Engineer: The target is a glyoxalase/bleomycin resistance protein/dioxygenase: MSVSPAVRVKDLDHIVLNVQDVERSLTFYCGLLGLAPVRVEEWRAGKVSFPSVRINPNTIIDFFSRPRGESNVDHICLAVEPLDWQEVIDSGVFDVKEGPGPRSGARGSATSLYVYDPDGNTVELRWYPQDA
The starting antibody Fv is: VH: EVKLVESGGDLVKPGGSLKLSCAASGFTFSLYRMSWVRQTPDKRLEWVATINRAGDKTYYPDSVKGRFTISRDNAKNTLYLQMSSLKSEDTAMYYCARVETFSPNLFTYWGQGTTVTVSS VL: DIELTQSPSSLTVTAGEKVTMSCKSSQSLYDKLIKRYLYTWYQQKPGQPPKLLIYWASTRYSGVPDRFTGSGSGRDFTLTISSVQAEDLAVYYCQNSDLKSSTFGAGTKLELK

Here is the predicted structure of the unmutated complex.
């Protein structure tokens, strides 16, 4: 099947993992895998709700403190080429979960739209104003 | 095998109410938008309602808006259509339809239908 | 409202003939996001619900024989059956599959002589 893309994906921006013990995850990802911490001291101080680790300038992994369940990846976020959010919503090609609205990401704050994939996974779409 | 079985069609008087049900099996119901489409006695097809997978977004044509309510119970794999203020022009075979995941109102599977007759 | 006009209302043909039927819309059904026309064709045999044949103007749904071809652009859309078989006797409906304002044409009935 040949389908014209509705959006153009540039990068994997982030993955959000639901973990039982965030400090234990930081020991694994930072200590064993060597990834740099992001906002860990702010998180420990209660200034932000979750910490992250950095893979590269464009991509991070976020950790949510949650019980183990059927879905242990909360969502994935893909950075896309600039687009008109209302046009995307009005097309009806995506089953929209939430948004558009401001969210943090690997390259800072941007407006994001959350959609469902065919299997019910949550996919966050965003574009950064500096790419326009 | 995808299966959609409608029920609840009946003879009703103008101004009356009726609730249709559609039992779904053979697929994961909660992953699909669902619709009702009707076929009038003259064989014309008319889209009646669409509901998203979560059940929190619904769409209707003007001909039924305000009189019909589509809803779903994902735990019971059941789609519903609550009809009120029924008119003679609502007389039709009502089909339950599954909407394709990549296109709006693309009806890939249809049930056998249930007949609603609105007559004095 | 987008009106779809199907013509002819009926066709009587001999098995093996090529047939073409038309669906004309009052407005373009081009979706600029997906770069496709939202024209869809359904086949309905007597006593059965409709079945999807063609979507996005020219894409055959899974399992549809290659004798069925959808084509067209703008407001003018056609369904062609290259060699009609007895099992193709049905009413054919075109549809605007838009999310908020989906409509159907009145149908074209295909009959065998």
């Amino acid at each position: 099947m040949s389908v014209s893309p509705a959006v153009r994906v540039k990068d994997l921006d982030h993955i959000v993992l639901n973990v039982q013990d965030v400090e234990r995850s930081l020991t694994f990802y930072c200590g064993l895998l060597g990834l740099a911490p992001v906002r860990v001291e702010e998180w420990r101080a209660g200034k932000v709700s979750f910490p992250s680790v950095r893979i590269n300038p464009n991509t991070i992994i976020d950790f949510f403190s949650r019980p183990r369940g059927e879905s242990n990846v909360d969502h994935i976020c893909l950075a896309v080429e600039p687009l008109d959010w209302q046009e995307v919503i009005d097309s009806g090609v995506f089953d929209v979960k939430e948004g558009p609205g401001p969210r943090s990401g690997a390259r800072g704050s941007a407006t994001s739209l959350y959609v469902y994939d065919p299997d019910g996974n949550t996919v966050e779409l965003r574009w950064y104003p500096q790419d326009a | 095998e995808v299966k959609l079985v409608e029920s609840g069609g009946d003879l009703v008087k103008p101004g009356g109410s009726l609730k249709l049900s559609c039992a779904a099996s053979g697929f994961t119901f909660s992953l699909y938008r669902m619709s009702w489409v009707r076929q009038t006695p003259d064989k014309r097809l008319e889209w009646v309602a669409t509901i998203n997978r979560a059940g929190d977004k619904t769409y209707y044509p003007d001909s039924v808006k305000g009189r019909f309510t589509i809803s779903r119970d994902n735990a019971k794999n059941t789609l519903y259509l609550q009809m009120s203020s029924l008119k003679s022009e609502d007389t039709a075979m009502y089909y339950c339809a599954r909407v394709e995941t990549f296109s709006p109102n693309l009806f890939t599977y249809w049930g056998q239908g249930t007949t609603v007759t609105v007559s004095s | 409202d987008i009106e779809l006009t199907q013509s002819p209302s009926s066709l009587t043909v001999t098995a093996g003939e090529k047939v073409t039927m038309s669906c004309k819309s009052s407005q373009s059904l081009y979706d600029k996001l997906i770069k496709r026309y939202l024209y869809t064709w359904y086949q309905q045999k007597p006593g059965q619900p409709p079945k999807l044949l063609i979507y996005w103007a020219s894409t055959r749904y899974s399992g549809v024989p290659d004798r069925f071809t959808g084509s067209g652009s703008g407001r003018d859309f056609t369904l062609t059956i290259s060699s009609v078989q007895a099992e193709d006797l049905a009413v054919y409906y075109c549809q605007n599959s838009d999310l908020k304002s989906s409509t159907f044409g009145a149908g074209t009935k295909l009959e065998l002589k």
Where is the site?

Analyst: It spans the target's N-terminus, Glu87 to Lys97, and Tyr116 to Gly120. All structures and outcomes here are computed, not measured. H: and L: mark the binder's heavy and light chains, numbered sequentially; unprefixed residues are the target's.

Engineer: H:Arg53 forms a salt bridge with Asp95, lies against Tyr116 and hydrogen-bonds to Asp117's backbone. H:Phe102 contacts Met1; H:Pro104 contacts Gly92 and Val93. Tell me whether H:R53V, H:F102Y and H:P104Q leave binding better or worse.

Analyst: Worse, by prediction, with no reliable pose. Valine cannot supply arginine's charge or reach, though any of these swaps could contribute.

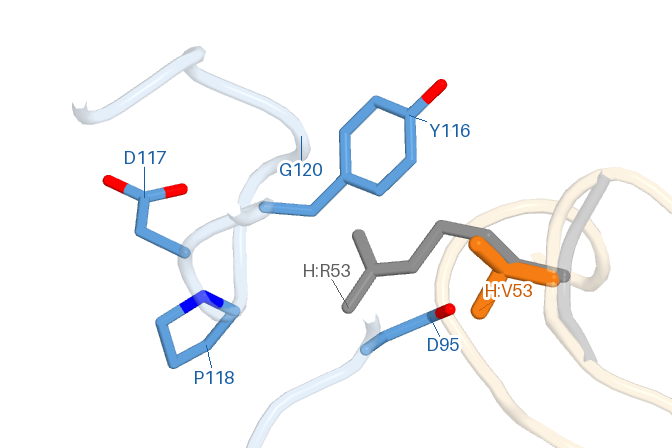
H:R53V overlaid on the parent pose near Asp95 and Tyr116, with old side chain gray, new orange and target blue. Each close-up shows one of several predicted models, with close polar atoms joined by dashes; the text follows the consensus of the predictions, so the two can differ.

Engineer: How does H:R53Y with L:Y55M rank? H:Arg53 pairs with Asp95, while framework L:Tyr55 grazes Met1.

Analyst: Below the parent sequence in predicted binding, with placement uncertain. Tyrosine offers bulk but no positive charge, so the salt bridge may matter.

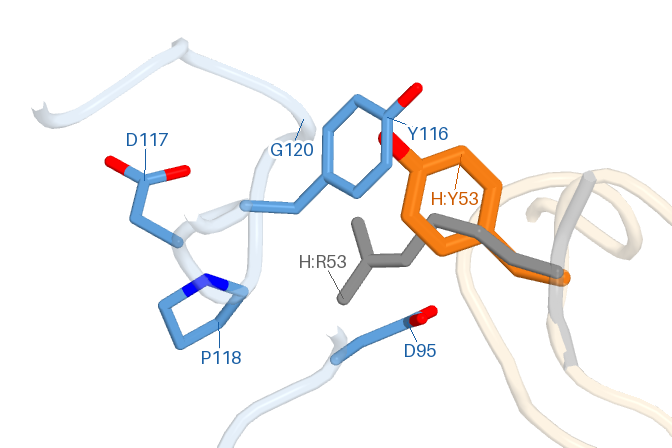
H:R53Y overlaid on the parent pose near Asp95, Tyr116 and Asp117.

Engineer: H:Phe102 contacts Met1; L:Ile34 contacts Val93 and hydrogen-bonds through its backbone to Ser4. Do H:F102L and L:I34L favour binding or disfavour it?

Analyst: Neither, the predictions suggest, so the parent sequence stays. H:Leu102 only brushes Val93. L:Leu34 keeps Val93 but loses the Ser4 bond, while H:Lys57 gains one to Lys97's backbone. These shifts may cancel.

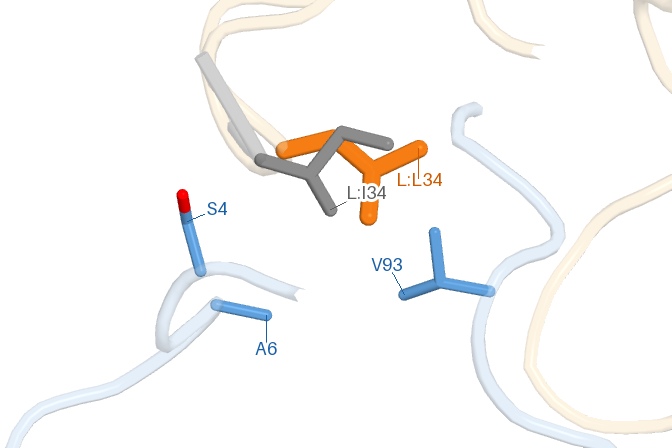
L:I34L beside Ser4, Ala6 and Val93.

Engineer: H:Leu31 meets Asp119, H:Pro104 meets Gly92 and Val93, and L:Arg36 skims Ser2 to Ser4. Would H:L31M, H:P104G and L:R36F hurt binding?

Analyst: Yes, they're predicted to hurt, and no dependable pose emerges. Glycine in place of proline could loosen CDR-H3, but that swap isn't isolated.

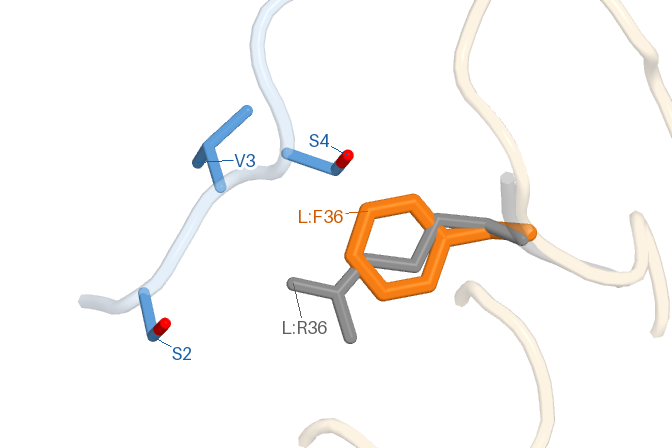
L:R36F overlaid on the parent pose near Ser2, Val3 and Ser4.

Engineer: H:Asn52 grazes Asp95, and L:Ile34 touches Ser4 and Val93. Better or worse with H:N52F and L:I34V?

Analyst: Worse, as modelled, and the arrangement is unclear. Phenylalanine might crowd Asp95, or the shorter valine might cover Val93 poorly.

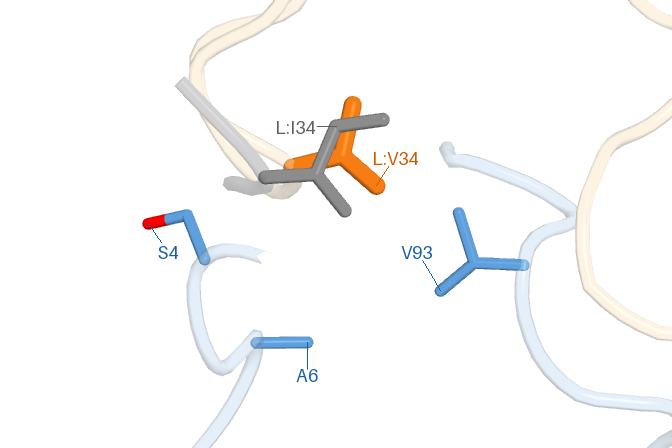
L:I34V overlaid on the parent pose near Ser4, Ala6 and Val93.

Engineer: Where do H:P104I, L:L33N and L:Y55N rank? H:Pro104 rests on Gly92 and Val93, L:Leu33 on Ala6, Val88 and Ser91, and L:Tyr55 skims Met1.

Analyst: Below the parent sequence in computed binding, without a trustworthy pose. Polar asparagine plausibly suits the greasy Ala6 and Val88 patch less than leucine.

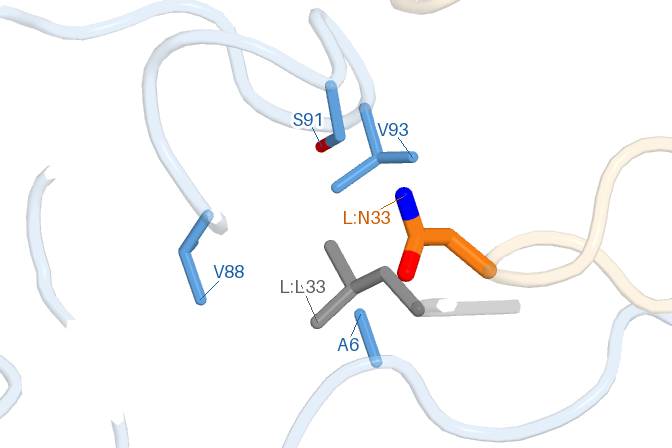
L:L33N beside Ala6, Val88, Ser91 and Val93.

Engineer: H:Thr101 contacts Pro118, and L:Arg36 skims Ser2 to Ser4. Do H:T101Q and L:R36Q favour binding?

Analyst: They're predicted to favour it, and both enter the parent sequence. H:Gln101 keeps Pro118, and L:Gln36 brushes Ser4. H:Phe102 now reaches Pro118, and L:Tyr55 settles against Met1. The gain may come through these neighbours fitting more closely.

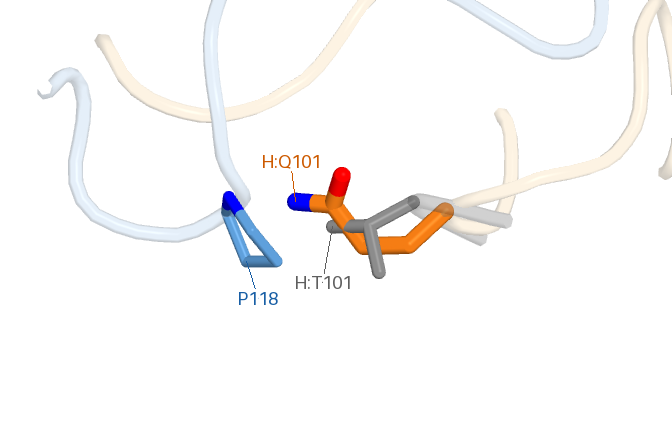
H:T101Q beside Pro118.

Engineer: H:Leu31 contacts Asp119, L:Ile34 contacts Val93, and L:Leu99 contacts Gly92. Would H:L31T, L:I34V and L:L99H hurt?

Analyst: Yes, predicted binding falls sharply, with no convincing pose. Each swap shrinks a hydrophobic side chain or makes it polar, which may weaken packing.

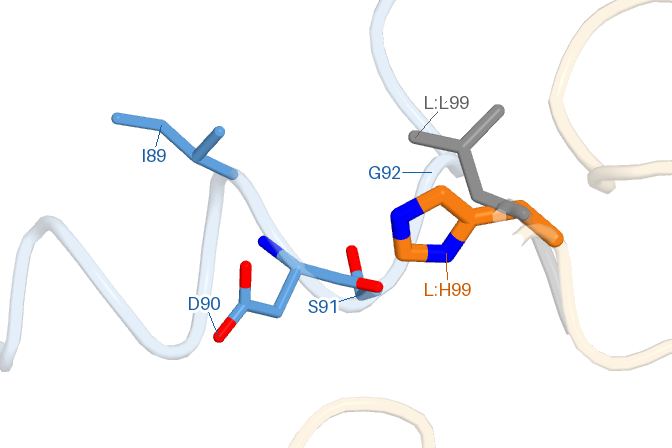
L:L99H beside Ile89 through Gly92.

Engineer: H:Ser103 grazes Gly92, and L:Thr59 has no lasting target contact. Is binding better or worse with H:S103T and L:T59N?

Analyst: Better, by prediction, so both carry forward. H:Thr103 still grazes Gly92, and L:Asn59 stays clear. L:Lys35 gains a hydrogen bond to Pro5's backbone, but the swapped residues' own contacts don't explain the improvement.

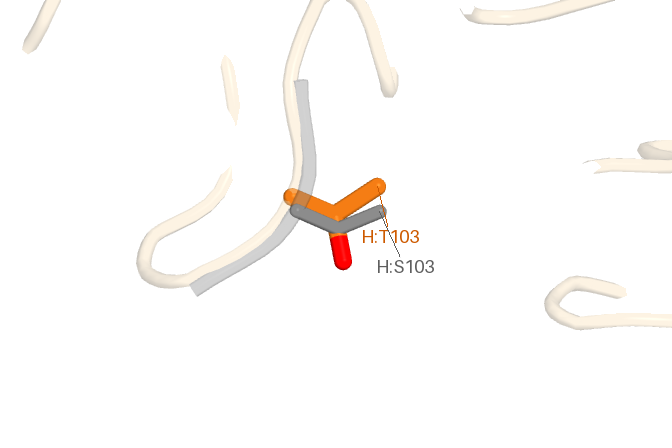
H:S103T, with no target residue close enough to draw.

Engineer: H:Arg33 hydrogen-bonds to Gly92's backbone and touches Asp95. H:Arg53 engages Asp95, Tyr116 and Asp117; L:Leu99 contacts Gly92. How do H:R33K, H:R53G and L:L99F rank?

Analyst: Far below the parent sequence in predicted binding. H:Lys33 keeps only the Gly92 bond, and H:Gly53 only its backbone bond to Asp95. L:Phe99 adds Asp90, and H:Asn52 bonds to Asp95. Those gains and others apparently cannot replace the arginines' grip, including the salt bridge.

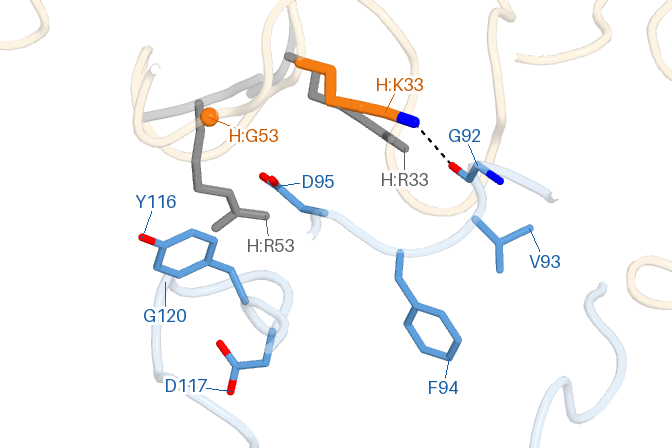
H:R53G and H:R33K near Gly92, Asp95, Tyr116 and Asp117.

Engineer: H:Arg33 holds Gly92 and Asp95, H:Phe102 contacts Pro118, and L:Tyr55 contacts Met1. Do H:R33Y, H:F102H and L:Y55G favour or disfavour binding?

Analyst: They strongly disfavour it in the prediction, leaving the pose unresolved. Removing a positive charge near Asp95 and stripping the ring from Met1 are both plausible causes.

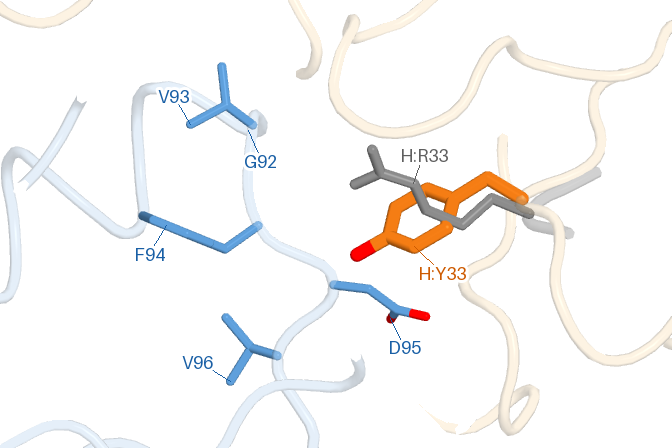
H:R33Y near Gly92, Phe94 and Asp95.

Engineer: L:Asp31 grazes Ser91, L:Asp98 has no persistent contact, and L:Leu99 touches Gly92. Would L:D31L, L:D98E and L:L99F hurt?

Analyst: No, they should help, according to the predictions, and all join the parent sequence. L:Leu31 rests against Ser91, L:Phe99 covers Asp90 to Gly92, and L:Glu98 stays clear. L:Ile34 gains Ala6 and regains its Ser4 bond, though H:Lys57 leaves Val96 and L:Lys35 loses its Pro5 bond. Broader nonpolar cover of the helix end probably helps. L:L99F's earlier poor showing likely came from its companions.

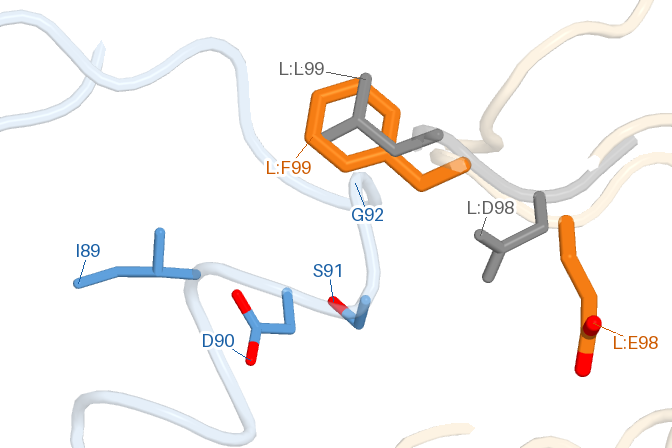
L:L99F and L:D98E near Ile89 through Gly92.

Engineer: H:Ala54 skims Tyr116, H:Gln101 contacts Pro118, and H:Thr103 now contacts Met1. Tell me whether H:A54D, H:Q101S and H:T103S leave binding better or worse.

Analyst: Worse, as computed. H:Asp54 hydrogen-bonds to Tyr116 and H:Ser101 keeps Pro118, but H:Ser103 leaves Met1. H:Phe102 loses Pro118, and H:Arg53 and H:Lys57 lose hydrogen bonds to Asp95 and Lys97. The smaller side chains may support CDR-H3 less well.

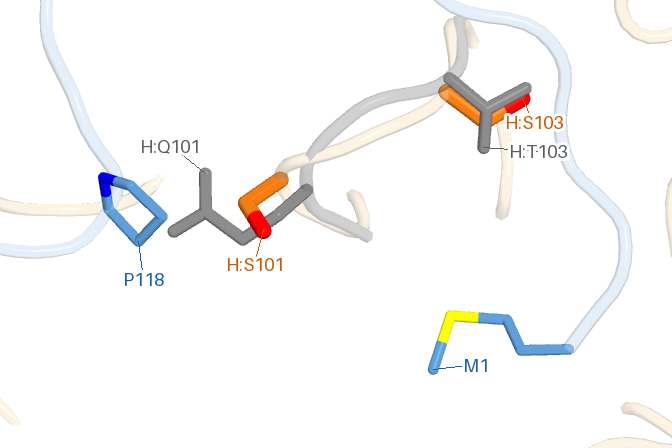
H:Q101S and H:T103S near Met1 and Pro118.

Engineer: L:Leu31 contacts Ser91, and L:Phe99 covers Asp90 to Gly92. Where do L:L31P and L:F99S rank?

Analyst: Far below the parent sequence in modelled binding. L:Ser99 hydrogen-bonds to Asp90's backbone but gives up the ring's coverage. L:Pro31 loses Ser91, L:Leu33 loses Val93, and L:Ile34 loses its Ser4 bond. Proline may distort CDR-L1.

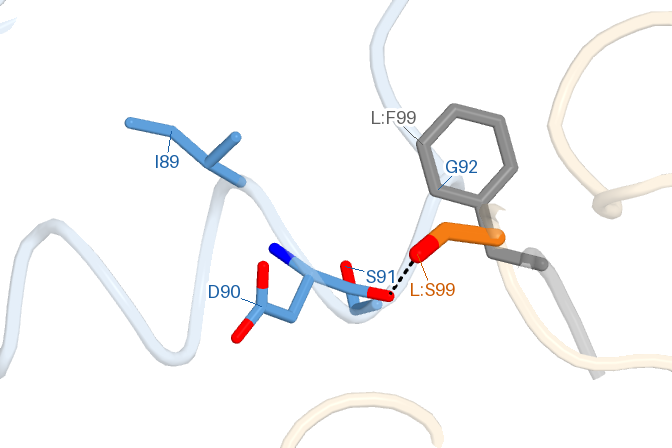
L:F99S beside Ile89 through Gly92.

Engineer: H:Gln101 contacts Pro118, H:Phe102 spans Val3 and Pro118, and H:Leu106 grazes Met1. Do H:Q101N, H:F102W and H:L106G favour binding?

Analyst: They're expected to disfavour it. H:Asn101 merely brushes Val93 and Pro118, H:Trp102 shifts to Met1, and H:Gly106 has no stable contact. Weaker coverage of Pro118 may be responsible.

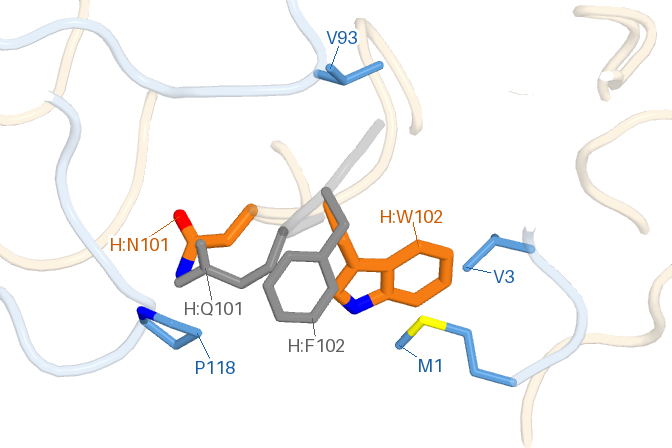
H:F102W and H:Q101N near Met1, Val3, Val93 and Pro118.

Engineer: Which design is best overall?

Analyst: The one carrying H:T101Q, H:S103T, L:D31L, L:R36Q, L:T59N, L:D98E and L:L99F. Its predicted binding is far better than the start's, with moderate confidence in the interface. Its sequence is: VH: EVKLVESGGDLVKPGGSLKLSCAASGFTFSLYRMSWVRQTPDKRLEWVATINRAGDKTYYPDSVKGRFTISRDNAKNTLYLQMSSLKSEDTAMYYCARVEQFTPNLFTYWGQGTTVTVSS VL: DIELTQSPSSLTVTAGEKVTMSCKSSQSLYLKLIKQYLYTWYQQKPGQPPKLLIYWASNRYSGVPDRFTGSGSGRDFTLTISSVQAEDLAVYYCQNSEFKSSTFGAGTKLELK

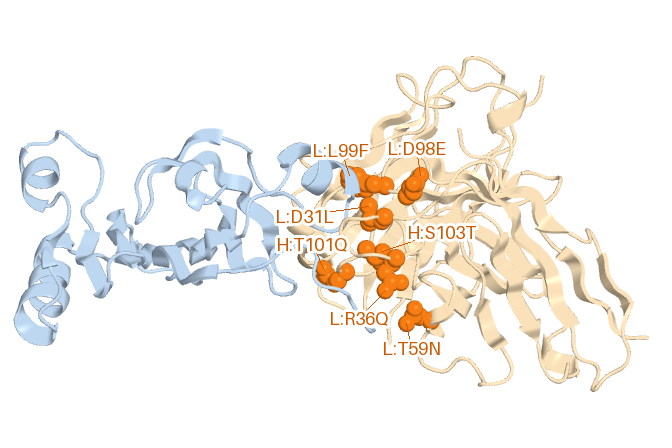
The final complex, with target pale blue, binder pale orange and changed side chains as orange spheres.

Engineer: What does this target want from a binder?

Analyst: Swaps came in groups, so individual preferences are inferred. The predictions favour positive side chains at its acidic residues: H:Arg53 and H:Arg33 around Asp95, and L:Lys100 at Asp90. They favour hydrophobic L:Leu31, L:Leu33, L:Ile34 and L:Phe99 over Ala6 and the Val88 to Val93 stretch, with H:Pro104 against Gly92. Pro118 appears to suit H:Gln101 and aromatic H:Phe102, while the N-terminus suits H:Thr103 and the rings of L:Tyr55 and L:Trp56.

They argue against replacing those arginines, shrinking the hydrophobic side chains or making them polar, and trading broad packing for an isolated hydrogen bond.